Interviewer: We start with an antibody Fv against a gammaproteobacterial NifU N-terminal domain-containing protein. How does it sit?

Target: MTGDPYSPMVRQYFVRTSHAGDLPNAVSVALDQQGVHLRLAGTQENGRIQALRFRAWGCPHVIAACECFCDHYEGRPVPELSAFRAGDIMRKLSVPVEKTGRILVLEDAVRSLGRSFCDSSASPSS

Starting design: VH: QVQLVQSGAEVKKPGASVKVSCKASGYTSNSPEIHWVRQAPGQGLEWMGYINMVIGRTKYNEKFRGKATMTSDTSASTAYMELSSLRSDDTAVYYCARKIFLGDGEDYWGQGTTVTVSS VL: DIVMTQSPSTLSASVGDRVTITCKASQDIENELAWYQQKPGKAPKLLISDTSKLASGVPSRFSGSGSGTEFTLTISSLQPDDFATYFCQQEDFFSWTFGQGTKLEIK

Designer: Every structure and binding outcome here is computed rather than measured. H: and L: mark the antibody's heavy and light chains, target residues have no prefix, and numbering is sequential along each chain.

CDR-H1 and CDR-H2 lie against the Glu74 to Arg76 loop, with H:Arg57 forming salt bridges to Asp71 and Glu74. In CDR-H3, H:Phe101 and H:Leu102 rest on the helices carrying His72 and Lys92. The light chain reaches Met9, Tyr13 and Lys92. Each step modifies the parent, the best design so far.

Interviewer: What do H:Ser29Arg and H:Leu102Val do?

Designer: The variant is predicted to bind far worse. In the parent, H:Ser29 grazes Arg48 and Pro77, while H:Leu102 contacts Tyr73 and Asp88. Charge repulsion or valine's shorter reach could be responsible, but there is no reliable pose to inspect.

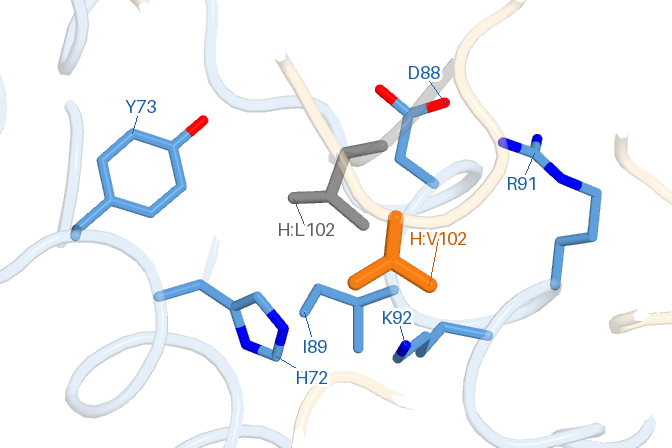
H:Leu102Val overlaid on the parent's pose near Tyr73 and Asp88, with the old side chain gray, the new orange and target residues blue. In every panel, a dashed line is a polar contact in that particular model; the text goes by what most predictions agree on, which may be fewer bonds.

Interviewer: And H:Ser29Arg with H:Asn52Glu?

Designer: That comes out far behind in the prediction, with no dependable pose. H:Asn52 hydrogen-bonds to the Glu74 backbone, and glutamate would bring negative charge near that acidic residue. The shared arginine could also explain both steps.

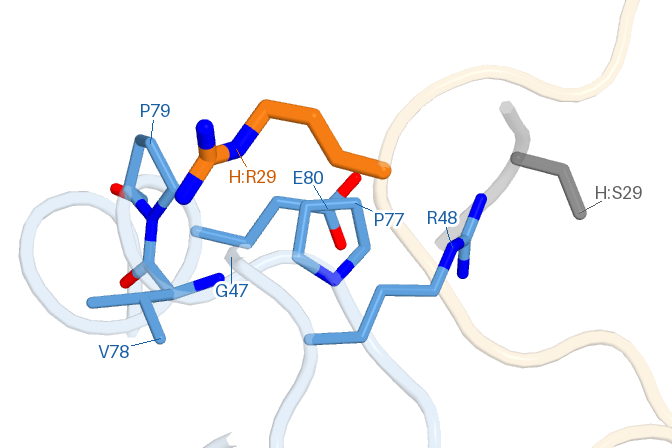
H:Ser29Arg overlaid on the parent's pose near Arg48 and Pro77.

Interviewer: What about H:Val54Gln?

Designer: It is predicted to bind far worse. Valine sits against Arg48 and Gly75. The variant's placement is uncertain, but a longer, polar side chain probably suits that spot poorly.

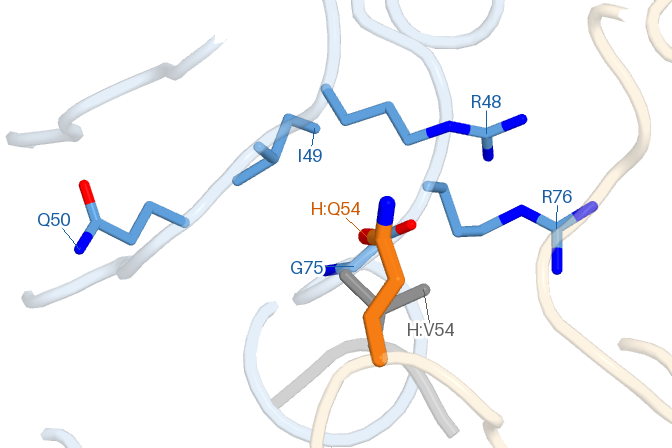
H:Val54Gln beside Arg48 and Gly75.

Interviewer: How about H:Asn30Pro with L:Phe93Val?

Designer: This pair comes out ahead in the prediction and becomes the parent. Proline keeps the Glu80 contact but loses a backbone hydrogen bond to Arg76. Valine keeps Tyr13 and trades Met9 for Gln12, to which its backbone hydrogen-bonds. Elsewhere, H:Phe101 gains Tyr73 and Arg76, while L:Glu32 stops packing against Lys92. The interface seems to resettle, through either change or both.

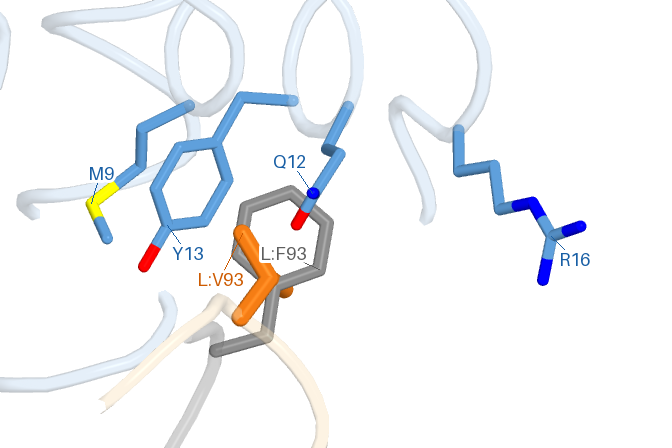
L:Phe93Val among Met9, Gln12 and Tyr13.

Interviewer: What happens with H:Arg57His and L:Val93Ala?

Designer: Predicted binding is far worse, and the pose is unresolved. Mostly neutral histidine would probably give up arginine's salt bridges to Asp71 and Glu74, and alanine offers Gln12 and Tyr13 less surface.

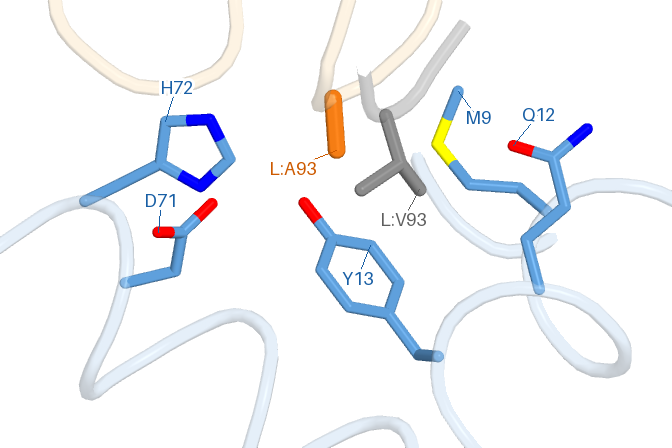
L:Val93Ala overlaid on the parent's pose near Gln12 and Tyr13.

Interviewer: And H:Phe101Leu?

Designer: It falls far behind in the prediction. The parent's ring nestles among Cys68, His72, Tyr73, Arg76 and Lys92. Leucine yields no trustworthy pose, and presumably cannot fill that space as a broad aromatic ring does.

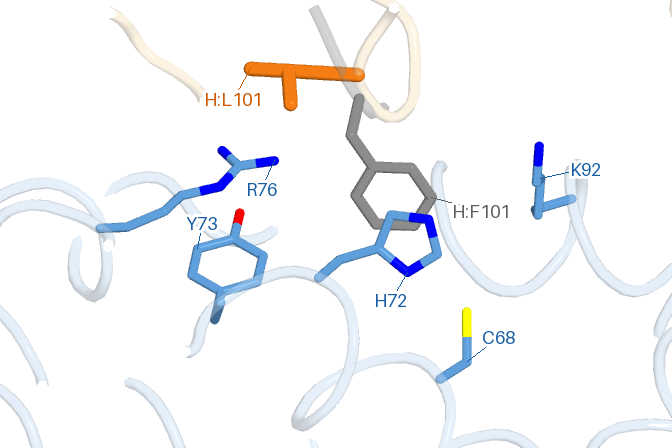
H:Phe101Leu among His72, Tyr73 and Lys92.

Interviewer: What does L:Glu30Asp do?

Designer: It is predicted to bind better and is kept. Glutamate lies against Ser7 and Pro8, whereas aspartate retains Pro8 and hydrogen-bonds to Ser94. The charge is the same, so the shorter side chain likely positions its carboxylate better.

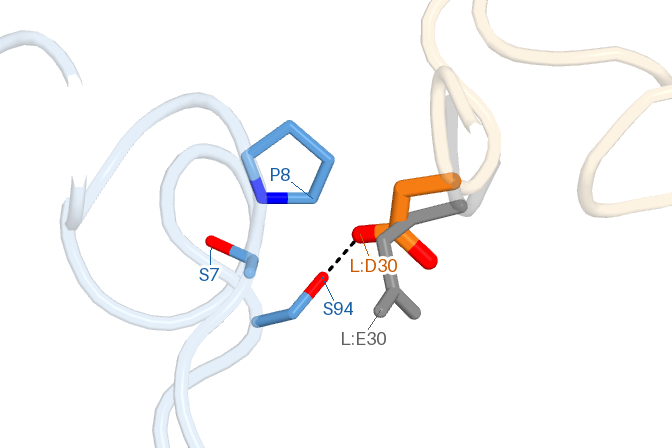
L:Glu30Asp near Ser7, Pro8 and Ser94.

Interviewer: How do H:Asn52Thr and L:Phe94Glu fare?

Designer: They come out far behind in the prediction. Threonine may miss asparagine's bond to the Glu74 backbone, and glutamate removes a ring now resting on Gln12 and Arg16. Without a credible pose, both explanations are tentative.

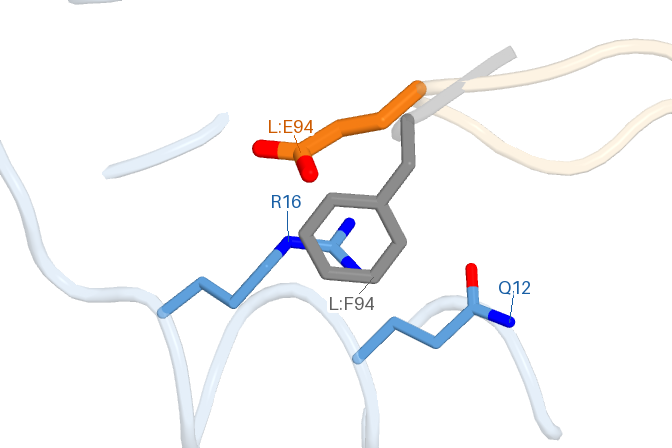
L:Phe94Glu beside Gln12 and Arg16.

Interviewer: What about H:Glu33Lys with H:Glu106Leu?

Designer: The variant is predicted to bind better, and both changes carry forward. H:Glu33 only brushes Asp71, while lysine forms a salt bridge with it and hydrogen-bonds to its backbone. H:Arg57 loses its own bond to that backbone, H:Pro30 leaves Glu80, H:Leu102 gains His72, and H:Lys99 nears the like-charged Lys92. Matching Asp71's charge plausibly helps, but H:Glu106Leu may contribute too, although neither residue there makes lasting target contact.

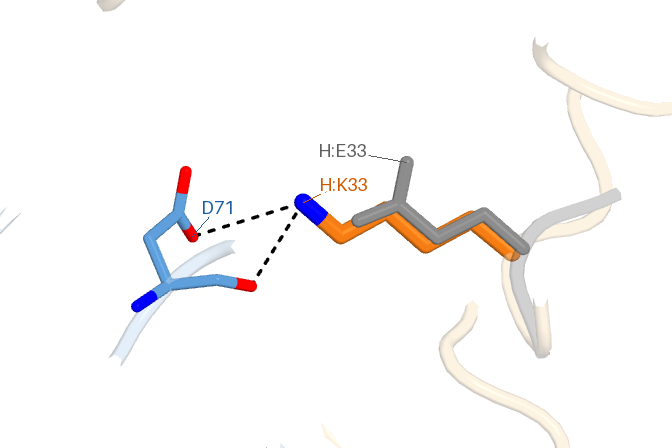
H:Glu33Lys beside Asp71.

Interviewer: And H:Thr28Trp with H:Leu102His?

Designer: The prediction puts them far behind. H:Thr28 skims Arg48, and tryptophan finds no stable partner. Histidine gives up leucine's packing against His72 and merely grazes Arg76, so lost hydrophobic contact is a possible cause.

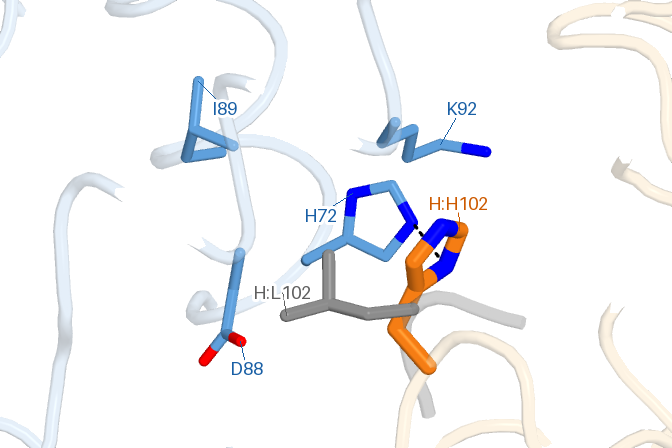
H:Leu102His near His72, Asp88 and Lys92.

Interviewer: What comes of H:Arg57Glu and L:Glu32Trp?

Designer: This variant is predicted to bind worse. H:Glu57 loses the Glu74 salt bridge and sits near negative Asp71, though it avoids arginine's like-charge encounter with Arg53. Tryptophan keeps Met9, adds packing against Pro8 and Lys92, and hydrogen-bonds to the Lys92 backbone, but forfeits that salt bridge. The lost charge pairs seem to outweigh the added surface.

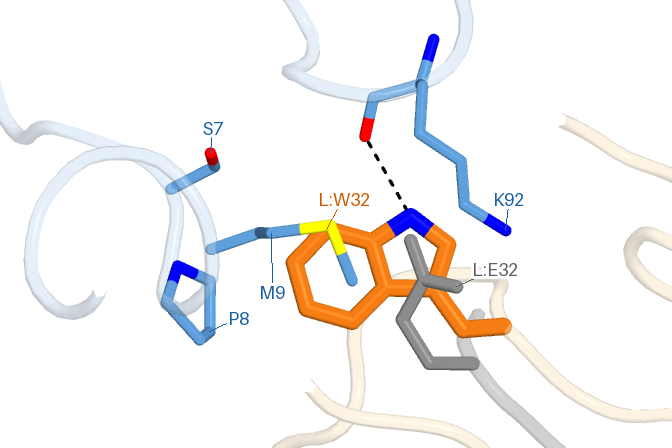
L:Glu32Trp among Pro8, Met9 and Lys92.

Interviewer: How about H:Val54Tyr with L:Asp28Trp?

Designer: They land far behind in the prediction. Tyrosine keeps Arg48 and Gly75 and adds a hydrogen bond to Arg48, while tryptophan contacts Pro8 as aspartate does. H:Lys33 loses its bond to the Asp71 backbone, but the contacts hardly explain so large a drop.

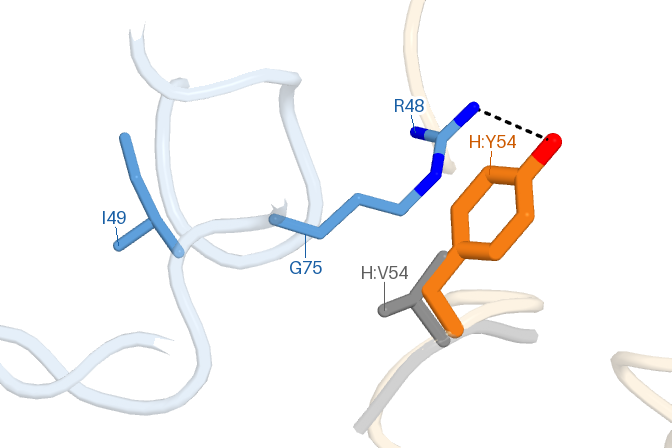
H:Val54Tyr beside Arg48 and Gly75.

Interviewer: And H:Gly103Ser with H:Asp104Asn?

Designer: This step comes out ahead in the prediction and gives the new parent. Serine, like glycine, only grazes Lys92, and asparagine reduces aspartate's salt bridge with it to a glancing contact. However, the H:Leu102 backbone gains a hydrogen bond to Lys92, suggesting a favorable adjustment of the loop.

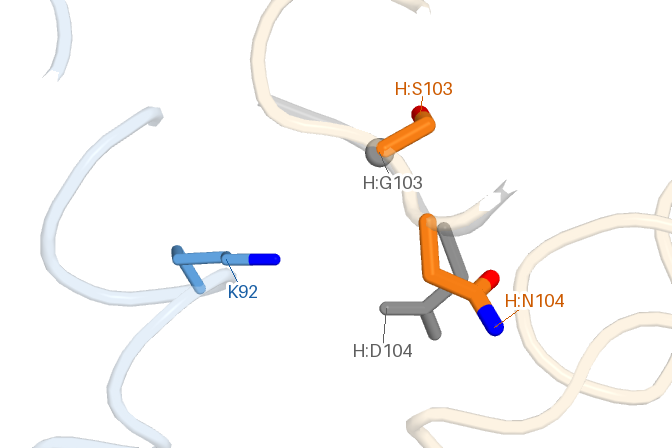
H:Gly103Ser and H:Asp104Asn beside Lys92.

Interviewer: What do L:Asp30Leu and L:Phe94Ser do?

Designer: Predicted binding gets worse. Leucine touches Ser7, Pro8, Met9 and Ser94 but loses the Ser94 hydrogen bond. Serine scarcely reaches Arg16, where phenylalanine covers both it and Gln12. Meanwhile, L:Glu32 loses packing against Lys92, and H:Lys99 is no longer near that residue. Either change could carry the cost.

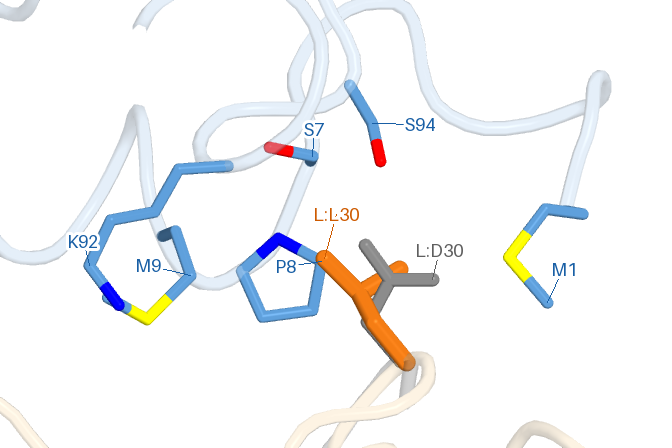
L:Asp30Leu among Ser7, Pro8, Met9 and Ser94.

Interviewer: Which design is best overall?

Designer: The one combining H:Asn30Pro, H:Glu33Lys, H:Gly103Ser, H:Asp104Asn, H:Glu106Leu, L:Glu30Asp and L:Phe93Val. It is predicted to bind far better than the start, with a confidently modelled interface.

Its sequence: VH: QVQLVQSGAEVKKPGASVKVSCKASGYTSPSPKIHWVRQAPGQGLEWMGYINMVIGRTKYNEKFRGKATMTSDTSASTAYMELSSLRSDDTAVYYCARKIFLSNGLDYWGQGTTVTVSS VL: DIVMTQSPSTLSASVGDRVTITCKASQDIDNELAWYQQKPGKAPKLLISDTSKLASGVPSRFSGSGSGTEFTLTISSLQPDDFATYFCQQEDVFSWTFGQGTKLEIK

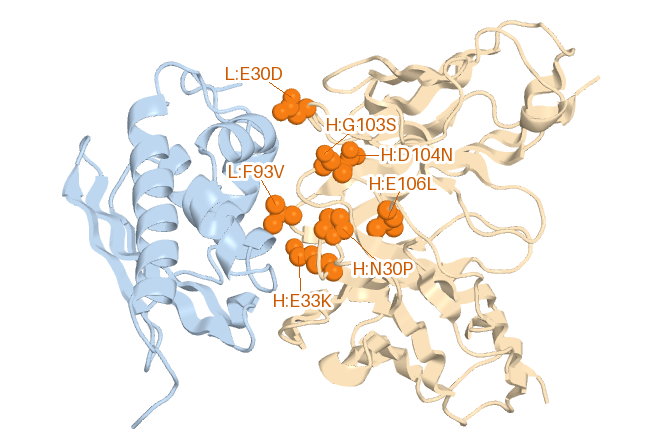
The final complex, with the target pale blue, the binder pale orange and side chains that differ from the start as orange spheres.

Interviewer: So what does this target want from a binder?

Designer: The clearest evidence comes from single changes, where the predictions favor aromatic H:Phe101 against His72 and Tyr73, compact H:Val54 against Arg48 and Gly75, and short, acidic L:Asp30 by Ser94.

Less certainly, paired changes favor complementary charges: H:Lys33 facing Asp71, H:Arg57 facing Glu74, and L:Glu32 facing Lys92. They also support H:Asn52 bonding to the Glu74 backbone, hydrophobic H:Leu102 against His72 and Asp88, and small L:Val93 beside aromatic L:Phe94 around Gln12.

The predictions argue against reversing or removing those charges, shrinking H:Phe101 or L:Phe94, or enlarging H:Val54. Variants that gain packing while giving up polar contacts can still fall behind, although the H:Asp104 salt bridge appears dispensable.